# Reshaping a nanobody against a bacterial macro domain

The target, a bacterial macro domain-containing protein, poses a mixed chemical problem. Its site sets aromatic side chains beside glycine-rich loops, so a binder must bury greasy surface while satisfying exposed backbone polar groups.

Target: MGENEIFVFGSNVNGYHGGGAARFAMNNFGAVWGNGEGLQGSSYAIPTMEGLDNMQNAVKRFYLFARAHENYKFYVTPIACGIAGYKPEEIAPMFLEIAHLDNVFLPLSFWKVLTDKMLQL

Starting nanobody: QVQLVESGGGLVQAGASLRLSCAASGSISDIYIYAMGWYRQAPGKQRELVAAILMVFGLTNYADSVKGRFTISRDRAKNMVYLQMNSLKPEDTAVYYCNFYEFDDESDDESWGQGTQVTVSS

This is the structural model for those sequences.
């Protein structure tokens, strides 16, 4: 993994990285127990467990961070779209502004939603 | 459930190379992200990570002890991973286990291969 490659994962707000993507990030990419949001090691945590409004706000903070750090490449997982039960149609629209950044790589499931919305014109 | 089929282990002299292969089959969710990789366990030691790769992104992680000598690679279409092990040392002697790790934000599921012995003689 390159020095500027960042694994972006969904987290609880308290940073209890005990399972799922958070545990994987802690074991592999230097995520920090107790840190529920932001850059940590070669990973970036987005809080996803506190409802859609709070998640939207956290995604906006991620956008501002990614825009300000053009030297990093951010690889985004389909956050909140597993056992939590959200569909890509509910989450991907939060990433519309982020999709214009050339240093952020979104999952295919999110791109399908974003491109479908753009073609509904 | 995911099933893992490993191959490629053996006995070699120090400085030699080996290539391990692992194929995953079974029920793999198309919504989740998954990683594949290799762990090893030497006698009297705990199982330790050797290398892992996120299959969708190709992002890799290596144990410090193998960096520069081992390379993990993937064939995403076939759900296969390979471990190229160069400049092998006696300290690399262990049973090598393929690992499949599927996850979302909160939950995960993990599968292991049966293991393949790698022995590096002086």
């Amino acid at each position: 993994m390159g020095e500027n490659e960042i694994f972006v994962f969904g987290s609880n707000v308290n940073g209890y990285h005990g399972g799922g993507a958070a545990r994987f990030a802690m074991n592999n990419f230097g995520a920090v127990w107790g840190n529920g949001e932001g850059l940590q090691g070669s990973s970036y945590a987005i809080p996803t467990m506190e409802g859609l409004d709070n998640m939207q706000n956290a995604v906006k903070r991620f956008y501002l961070f990614a825009r300000a750090h053009e030297n990093y490449k951010f690889y985004v997982t389909p956050i909140a779209c597993g056992i939590a039960g959200y569909k890509p149609e509910e989450i991907a629209p939060m990433f519309l502004e982020i999709a214009h950044l050339d240093n952020v790589f979104l999952p295919l499931s999110f791109w399908k939603v974003l491109t479908d919305k753009m073609l509904q014109l | 459930q995911v099933q893992l089929v490993e191959s490629g282990g053996g006995l070699v002299q120090a400085g030699a190379s080996l290539r391990l292969s692992c194929a995953a089959s079974g029920s793999i969710s198309d919504i989740y992200i998954y990683a594949m990789g290799w762990y090893r366990q030497a006698p009297g030691k705990q199982r330790e990570l050797v290398a892992a790769i996120l299959m969708v992104f190709g992002l890799t992680n290596y144990a410090d002890s193998v960096k520069g000598r081992f390379t993990i690679s993937r064939d995403r279409a076939k759900n296969m991973v390979y471990l190229q092990m160069n400049s092998l040392k006696p300290e690399d002697t262990a049973v090598y286990y393929c690992n499949f790790y599927e996850f979302d934000d909160e939950s995960d599921d993990e599968s292991w291969g049966q293991g393949t012995q790698v022995t590096v003689s002086s």

Structures and outcomes here, including any effect on binding, are computed rather than measured. Numbering is sequential along each chain and follows no antibody scheme. Every swap is in the binder, and each design is compared with the working design, the best so far.

## p.Tyr101Ser + p.Asp105Gly

In CDR3, Tyr101 lies against target Arg23 and Phe24 and hydrogen-bonds to Gly20 and Arg23. Binder Asp105 touches target Gly10 and Ile79, bonding to Thr48 and the Ala80 backbone. The pair comes out far behind in the prediction, with no reliable pose. Either truncation could be responsible.

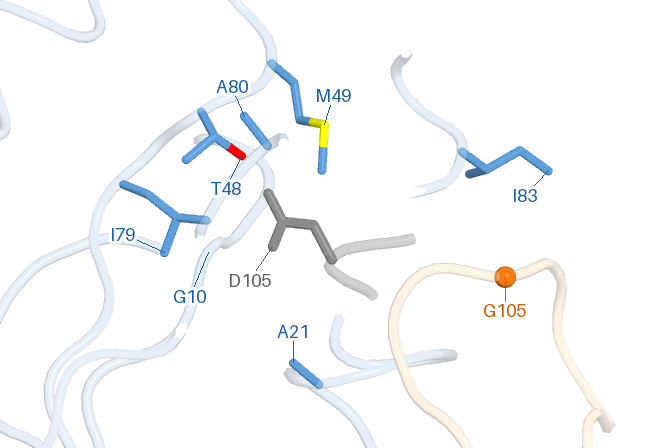
p.Asp105Gly overlaid on the earlier pose near target Thr48, Ile79 and Ala80, with old side chains gray, new ones orange and target residues blue. Only one of the repeated predictions is pictured each time, with dashes for its possible hydrogen bonds; the text counts only contacts that most of the models share.

## p.Tyr32Leu + p.Ala35Leu + p.Thr60Phe + p.Asp104Tyr

Binder Tyr32 and Asp104 touch target Gly82, Ala35 meets target Phe24, and Thr60 bonds to target Met1. Asp104 also bonds to the target backbone at Ala21 and Ile83. The design is greatly inferior by the score. Its placement is uncertain, and no single swap can be blamed.

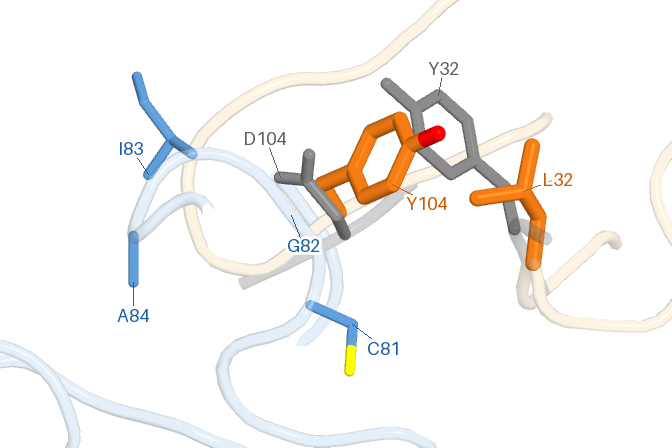
p.Asp104Tyr and p.Tyr32Leu beside target Cys81, Gly82 and Ile83.

## p.Leu59Tyr

Leu59 in CDR2 rests on target Glu5 and Tyr75. The swap is strongly disfavored by the calculation. No dependable pose emerges; perhaps the ring is too bulky for these strands.

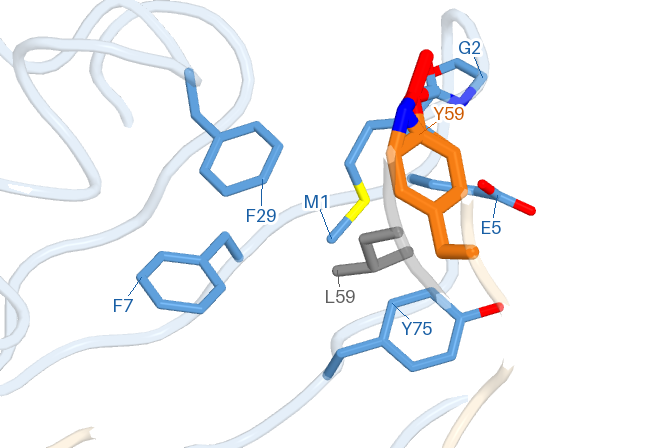
p.Leu59Tyr near target Glu5, Phe7 and Tyr75.

## p.Asp105Ala

This swap alone removes the carboxylate facing target Thr48 and Ala80. It comes out behind in the prediction and cannot be placed confidently, plausibly because a methyl group accepts no hydrogen bonds.

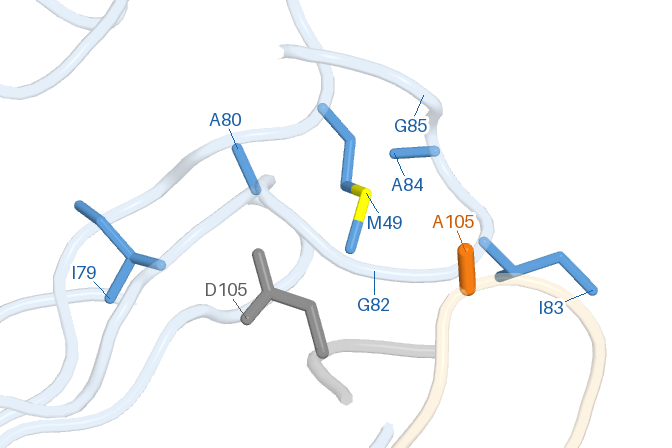
p.Asp105Ala overlaid on the earlier pose near target Ile79 and Ala80.

## p.Thr60Val + p.Asp105Tyr

Binder Thr60 pairs with the backbone of target Met1, while Asp105 bonds to target Thr48 and Ala80. The design is far inferior by the score, its pose unresolved. The lost hydroxyl, the lost carboxylate or the added bulk may be at fault.

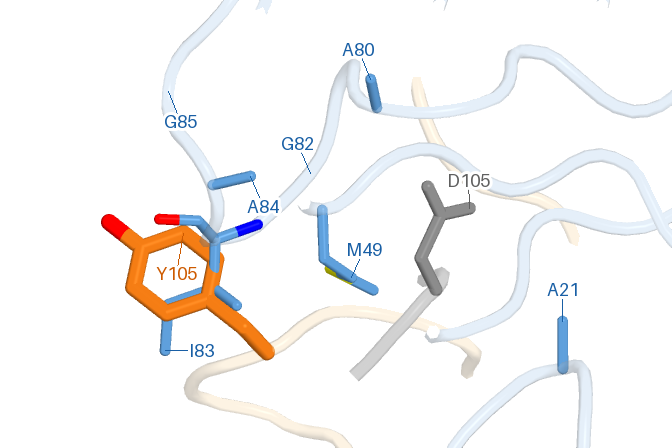
p.Asp105Tyr overlaid on the earlier pose near target Met49, Ala80 and Ile83.

## p.Ile33Ser

Ile33 in CDR1 covers target Thr77 and Pro78. Serine is disfavored by the calculation and yields no trustworthy pose. It may be too small to stand in for a branched side chain.

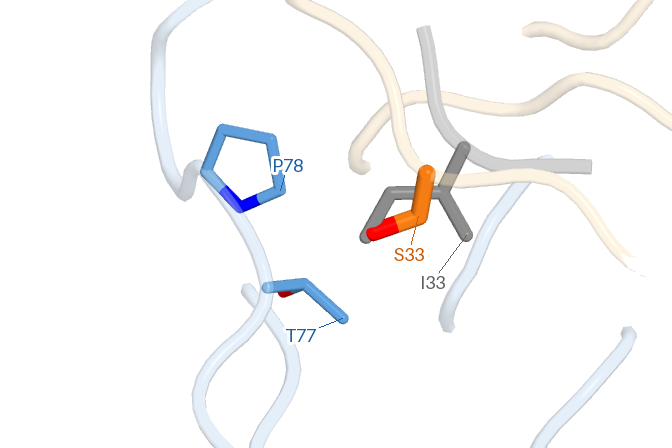
p.Ile33Ser beside target Thr77 and Pro78.

## p.Asp104Tyr

Now changed alone, binder Asp104 sits on target Gly82 and bonds to the Ala21 and Ile83 backbone. Tyrosine is inferior by the score. The pose is uncertain, but a large ring probably suits this backbone-lined spot less than a carboxylate.

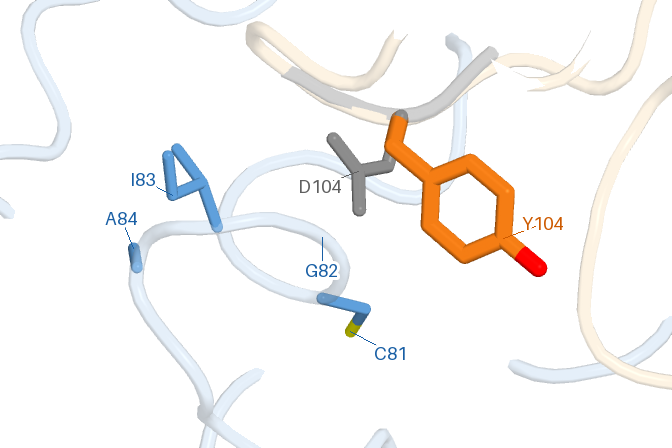
p.Asp104Tyr beside target Gly82, Ile83 and Ala84.

## p.Val56Glu + p.Asp105Leu

Val56 in CDR2 has no lasting contact, whereas binder Asp105 holds target Thr48 and Ala80. The pair comes out ahead in the prediction and becomes the working design.

Glu56 reaches target Pro107 and bonds to the Leu108 backbone. Leu105 meets only target Ile83, while binder Asp104 loses its bond to target Ala21. The new CDR2 contact may outweigh the CDR3 losses, though the swaps are not separated here.

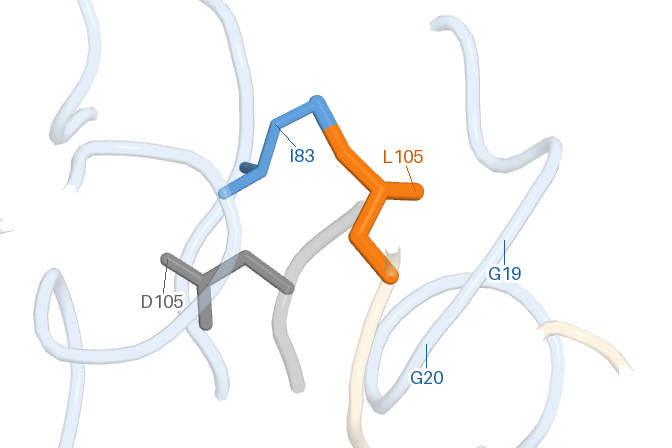
p.Asp105Leu near target Gly19, Gly20 and Ile83, with the earlier binder overlaid on the new pose.

## p.Leu54Ile

In the working design, binder Leu54 touches only target Phe7. Isoleucine is superior by the score and is kept. It contacts target Phe7, Phe24 and Phe29 together, suggesting that branching nearer the backbone fits this aromatic cluster better.

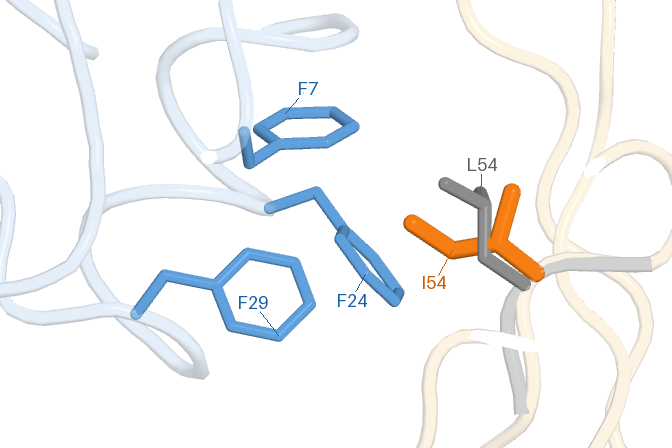
p.Leu54Ile among target Phe7, Phe24 and Phe29.

## p.Glu56Ile + p.Phe57Tyr + p.Glu106Asp + p.Asp108Gly

Binder Glu56 holds target Pro107 and Leu108, and Phe57 lies on target Tyr75, Val76 and Leu106. Binder Glu106 grazes target Ile83, and Asp108 forms a salt bridge with target Arg23. The set is disfavored by the calculation.

Tyr57 adds bonds to the target's Val76 and Phe105 backbone, and Asp106 still only brushes target Ile83. Ile56 and Gly108 lose hold, which may outweigh that gain.

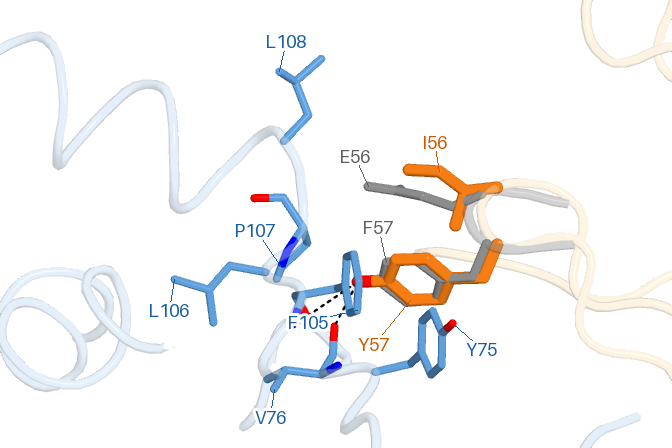
p.Phe57Tyr and p.Glu56Ile near target Val76, Phe105, Pro107 and Leu108.

## p.Ile33Thr + p.Tyr101Leu + p.Leu105Asp + p.Ser107Glu

Binder Ile33 covers target Thr77 and Pro78, and Tyr101 engages target Gly20, Arg23 and Phe24. Leu105 now only skims the target, and Ser107 has no regular partner. This design comes out far ahead in the prediction, and all four swaps carry forward.

Asp105 recovers its bonds to target Thr48 and Ala80, and Leu101 keeps target Phe24, while Thr33 and Glu107 make only glancing contact. Binder Glu106 gains a backbone bond to target Gly20. The restored aspartate is a plausible cause, but is not isolated.

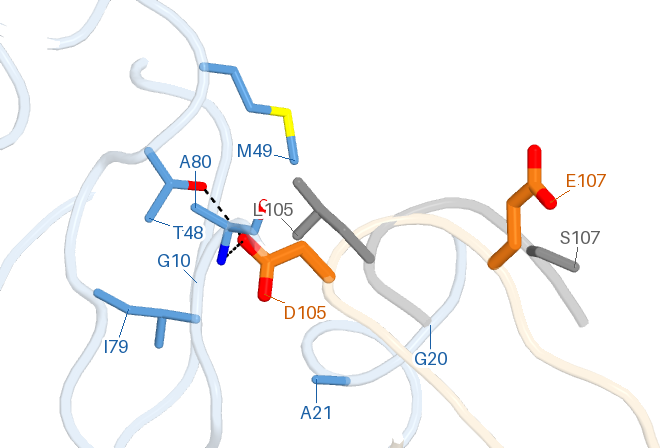
p.Leu105Asp and p.Ser107Glu near target Gly20, Thr48 and Ala80.

## p.Glu56Val

Binder Glu56, which touches target Pro107 and bonds to the Leu108 backbone, reverts to valine. The result is far inferior by the score. Val56 touches target Leu108 without bonding, and the pose shifts, implying that the carboxylate helps position CDR2.

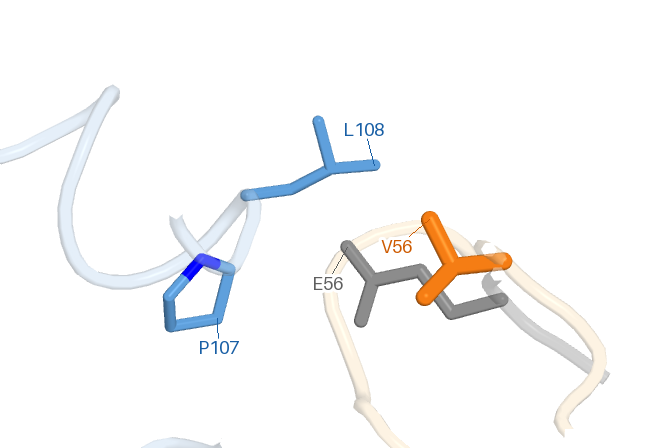
p.Glu56Val beside target Pro107 and Leu108.

## p.Tyr32Met

Tyr32 in CDR1 now leans on target Ile83. Methionine is heavily disfavored by the calculation. It meets target Pro78 and Cys81 instead, and binder Phe57, Leu59 and Phe103 each lose a contact, so the ring may steady the whole interface.

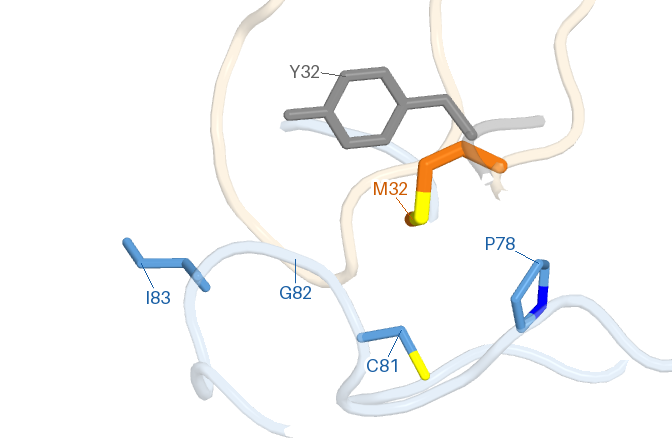
p.Tyr32Met near target Pro78, Cys81 and Ile83.

## p.Ile31Tyr + p.Phe57Met

Binder Ile31 touches target Gly82, and Phe57 spans target Tyr75, Val76, Leu106 and Pro107. The pair comes out well behind in the prediction. Tyr31 moves to target Pro88, and Met57 settles on target Phe7, Tyr75 and Thr77. Either departure could explain the loss.

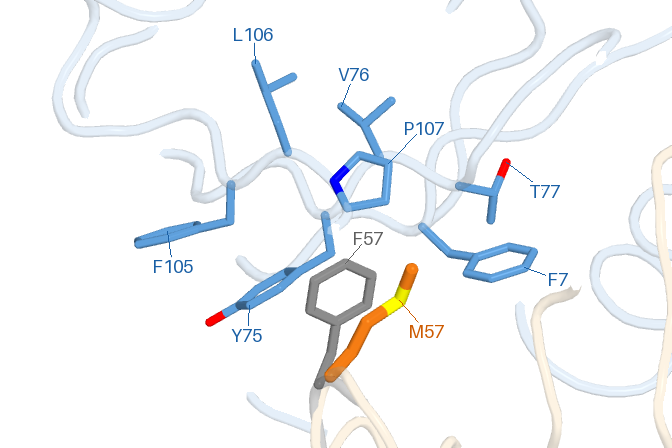
p.Phe57Met near target Phe7, Tyr75 and Pro107.

## p.Tyr32Ile

A branched chain replaces the ring resting on target Ile83. It is inferior by the score, by a wide margin. Ile32 only brushes target Pro78 and Cys81, and probably lacks tyrosine's reach.

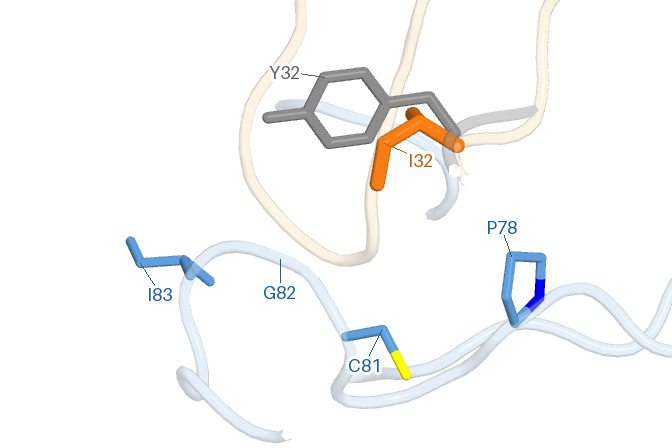
p.Tyr32Ile near target Pro78, Cys81 and Ile83.

## p.Tyr32Leu

Leucine alone takes the place of the same tyrosine against target Ile83. It too comes out far behind in the prediction. Leu32 touches target Cys81, and the same distant contacts vanish as with methionine. Hydrophobicity alone seems insufficient here.

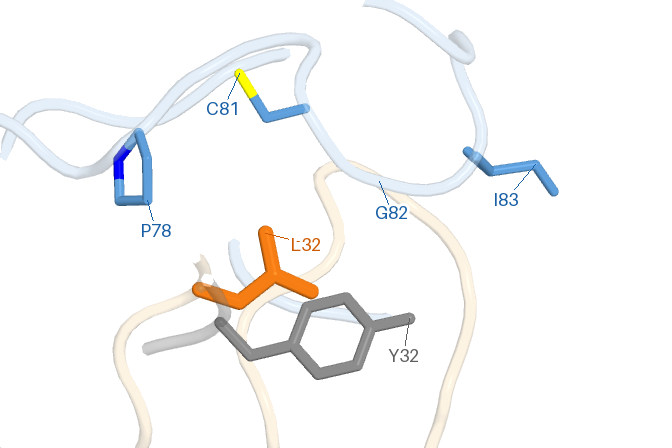
p.Tyr32Leu near target Cys81, Gly82 and Ile83.

## p.Tyr34Lys

Tyr34 in CDR1 has no persistent contact with the target. Lysine is favored by the calculation and joins the working design. It has none either, so contacts do not explain the gain.

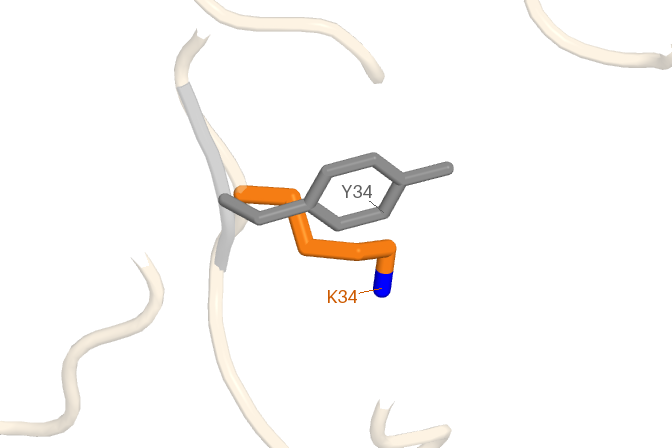
p.Tyr34Lys, with no target residue near enough to draw.

## p.Asp105Thr

Binder Asp105 again touches target Gly10 and Ile79 and bonds to Thr48 and Ala80. Threonine is strongly disfavored by the calculation. It merely skims target Gly20 and Ile83, and binder Ile31, Tyr32 and Glu56 lose contacts. A short, neutral side chain apparently cannot replace the carboxylate.

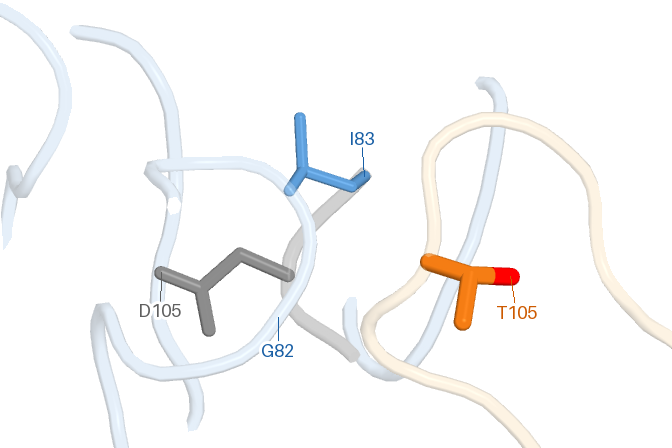
p.Asp105Thr near target Gly82 and Ile83, with the earlier binder overlaid on the new pose.

## The final design

The best design carries p.Ile33Thr + p.Tyr34Lys + p.Leu54Ile + p.Val56Glu + p.Tyr101Leu + p.Ser107Glu. It is far superior to the start by the score, and its interface is confidently predicted.

Final nanobody: QVQLVESGGGLVQAGASLRLSCAASGSISDIYTKAMGWYRQAPGKQRELVAAIIMEFGLTNYADSVKGRFTISRDRAKNMVYLQMNSLKPEDTAVYYCNFLEFDDEEDDESWGQGTQVTVSS

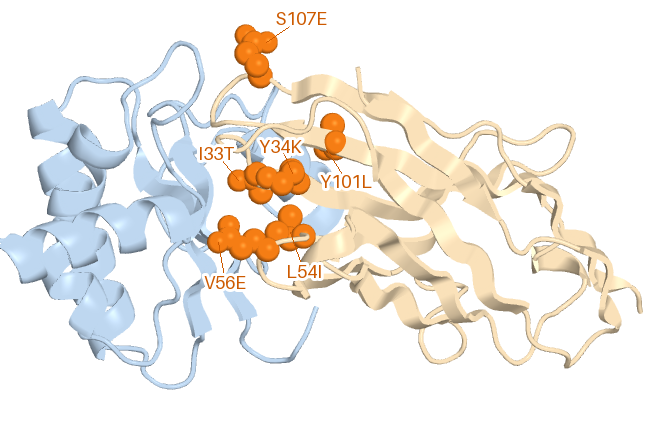
The final complex, with the target pale blue, the binder pale orange and side chains that differ from the start as orange spheres.

## What this target wants

The predictions favor carboxylates facing the target's loop backbone: binder Asp105 at target Thr48 and Ala80, Glu56 at target Leu108, and Asp104 beside target Gly82. Binder Asp108 also keeps its salt bridge to target Arg23, though it is never changed alone.

Between these, the modelled interface is hydrophobic. Binder Ile54, Leu101 and Phe103 cover the target's phenylalanine cluster, Leu59 and Phe57 flank target Tyr75, and Tyr32 rests on target Ile83.

The calculations argue against aliphatic replacements at binder position 32, serine at 33, valine at 56, tyrosine at 59 or 104, and alanine or threonine at 105. Leucine at 105 comes out ahead only together with Glu56, so the predictions favor keeping both carboxylates.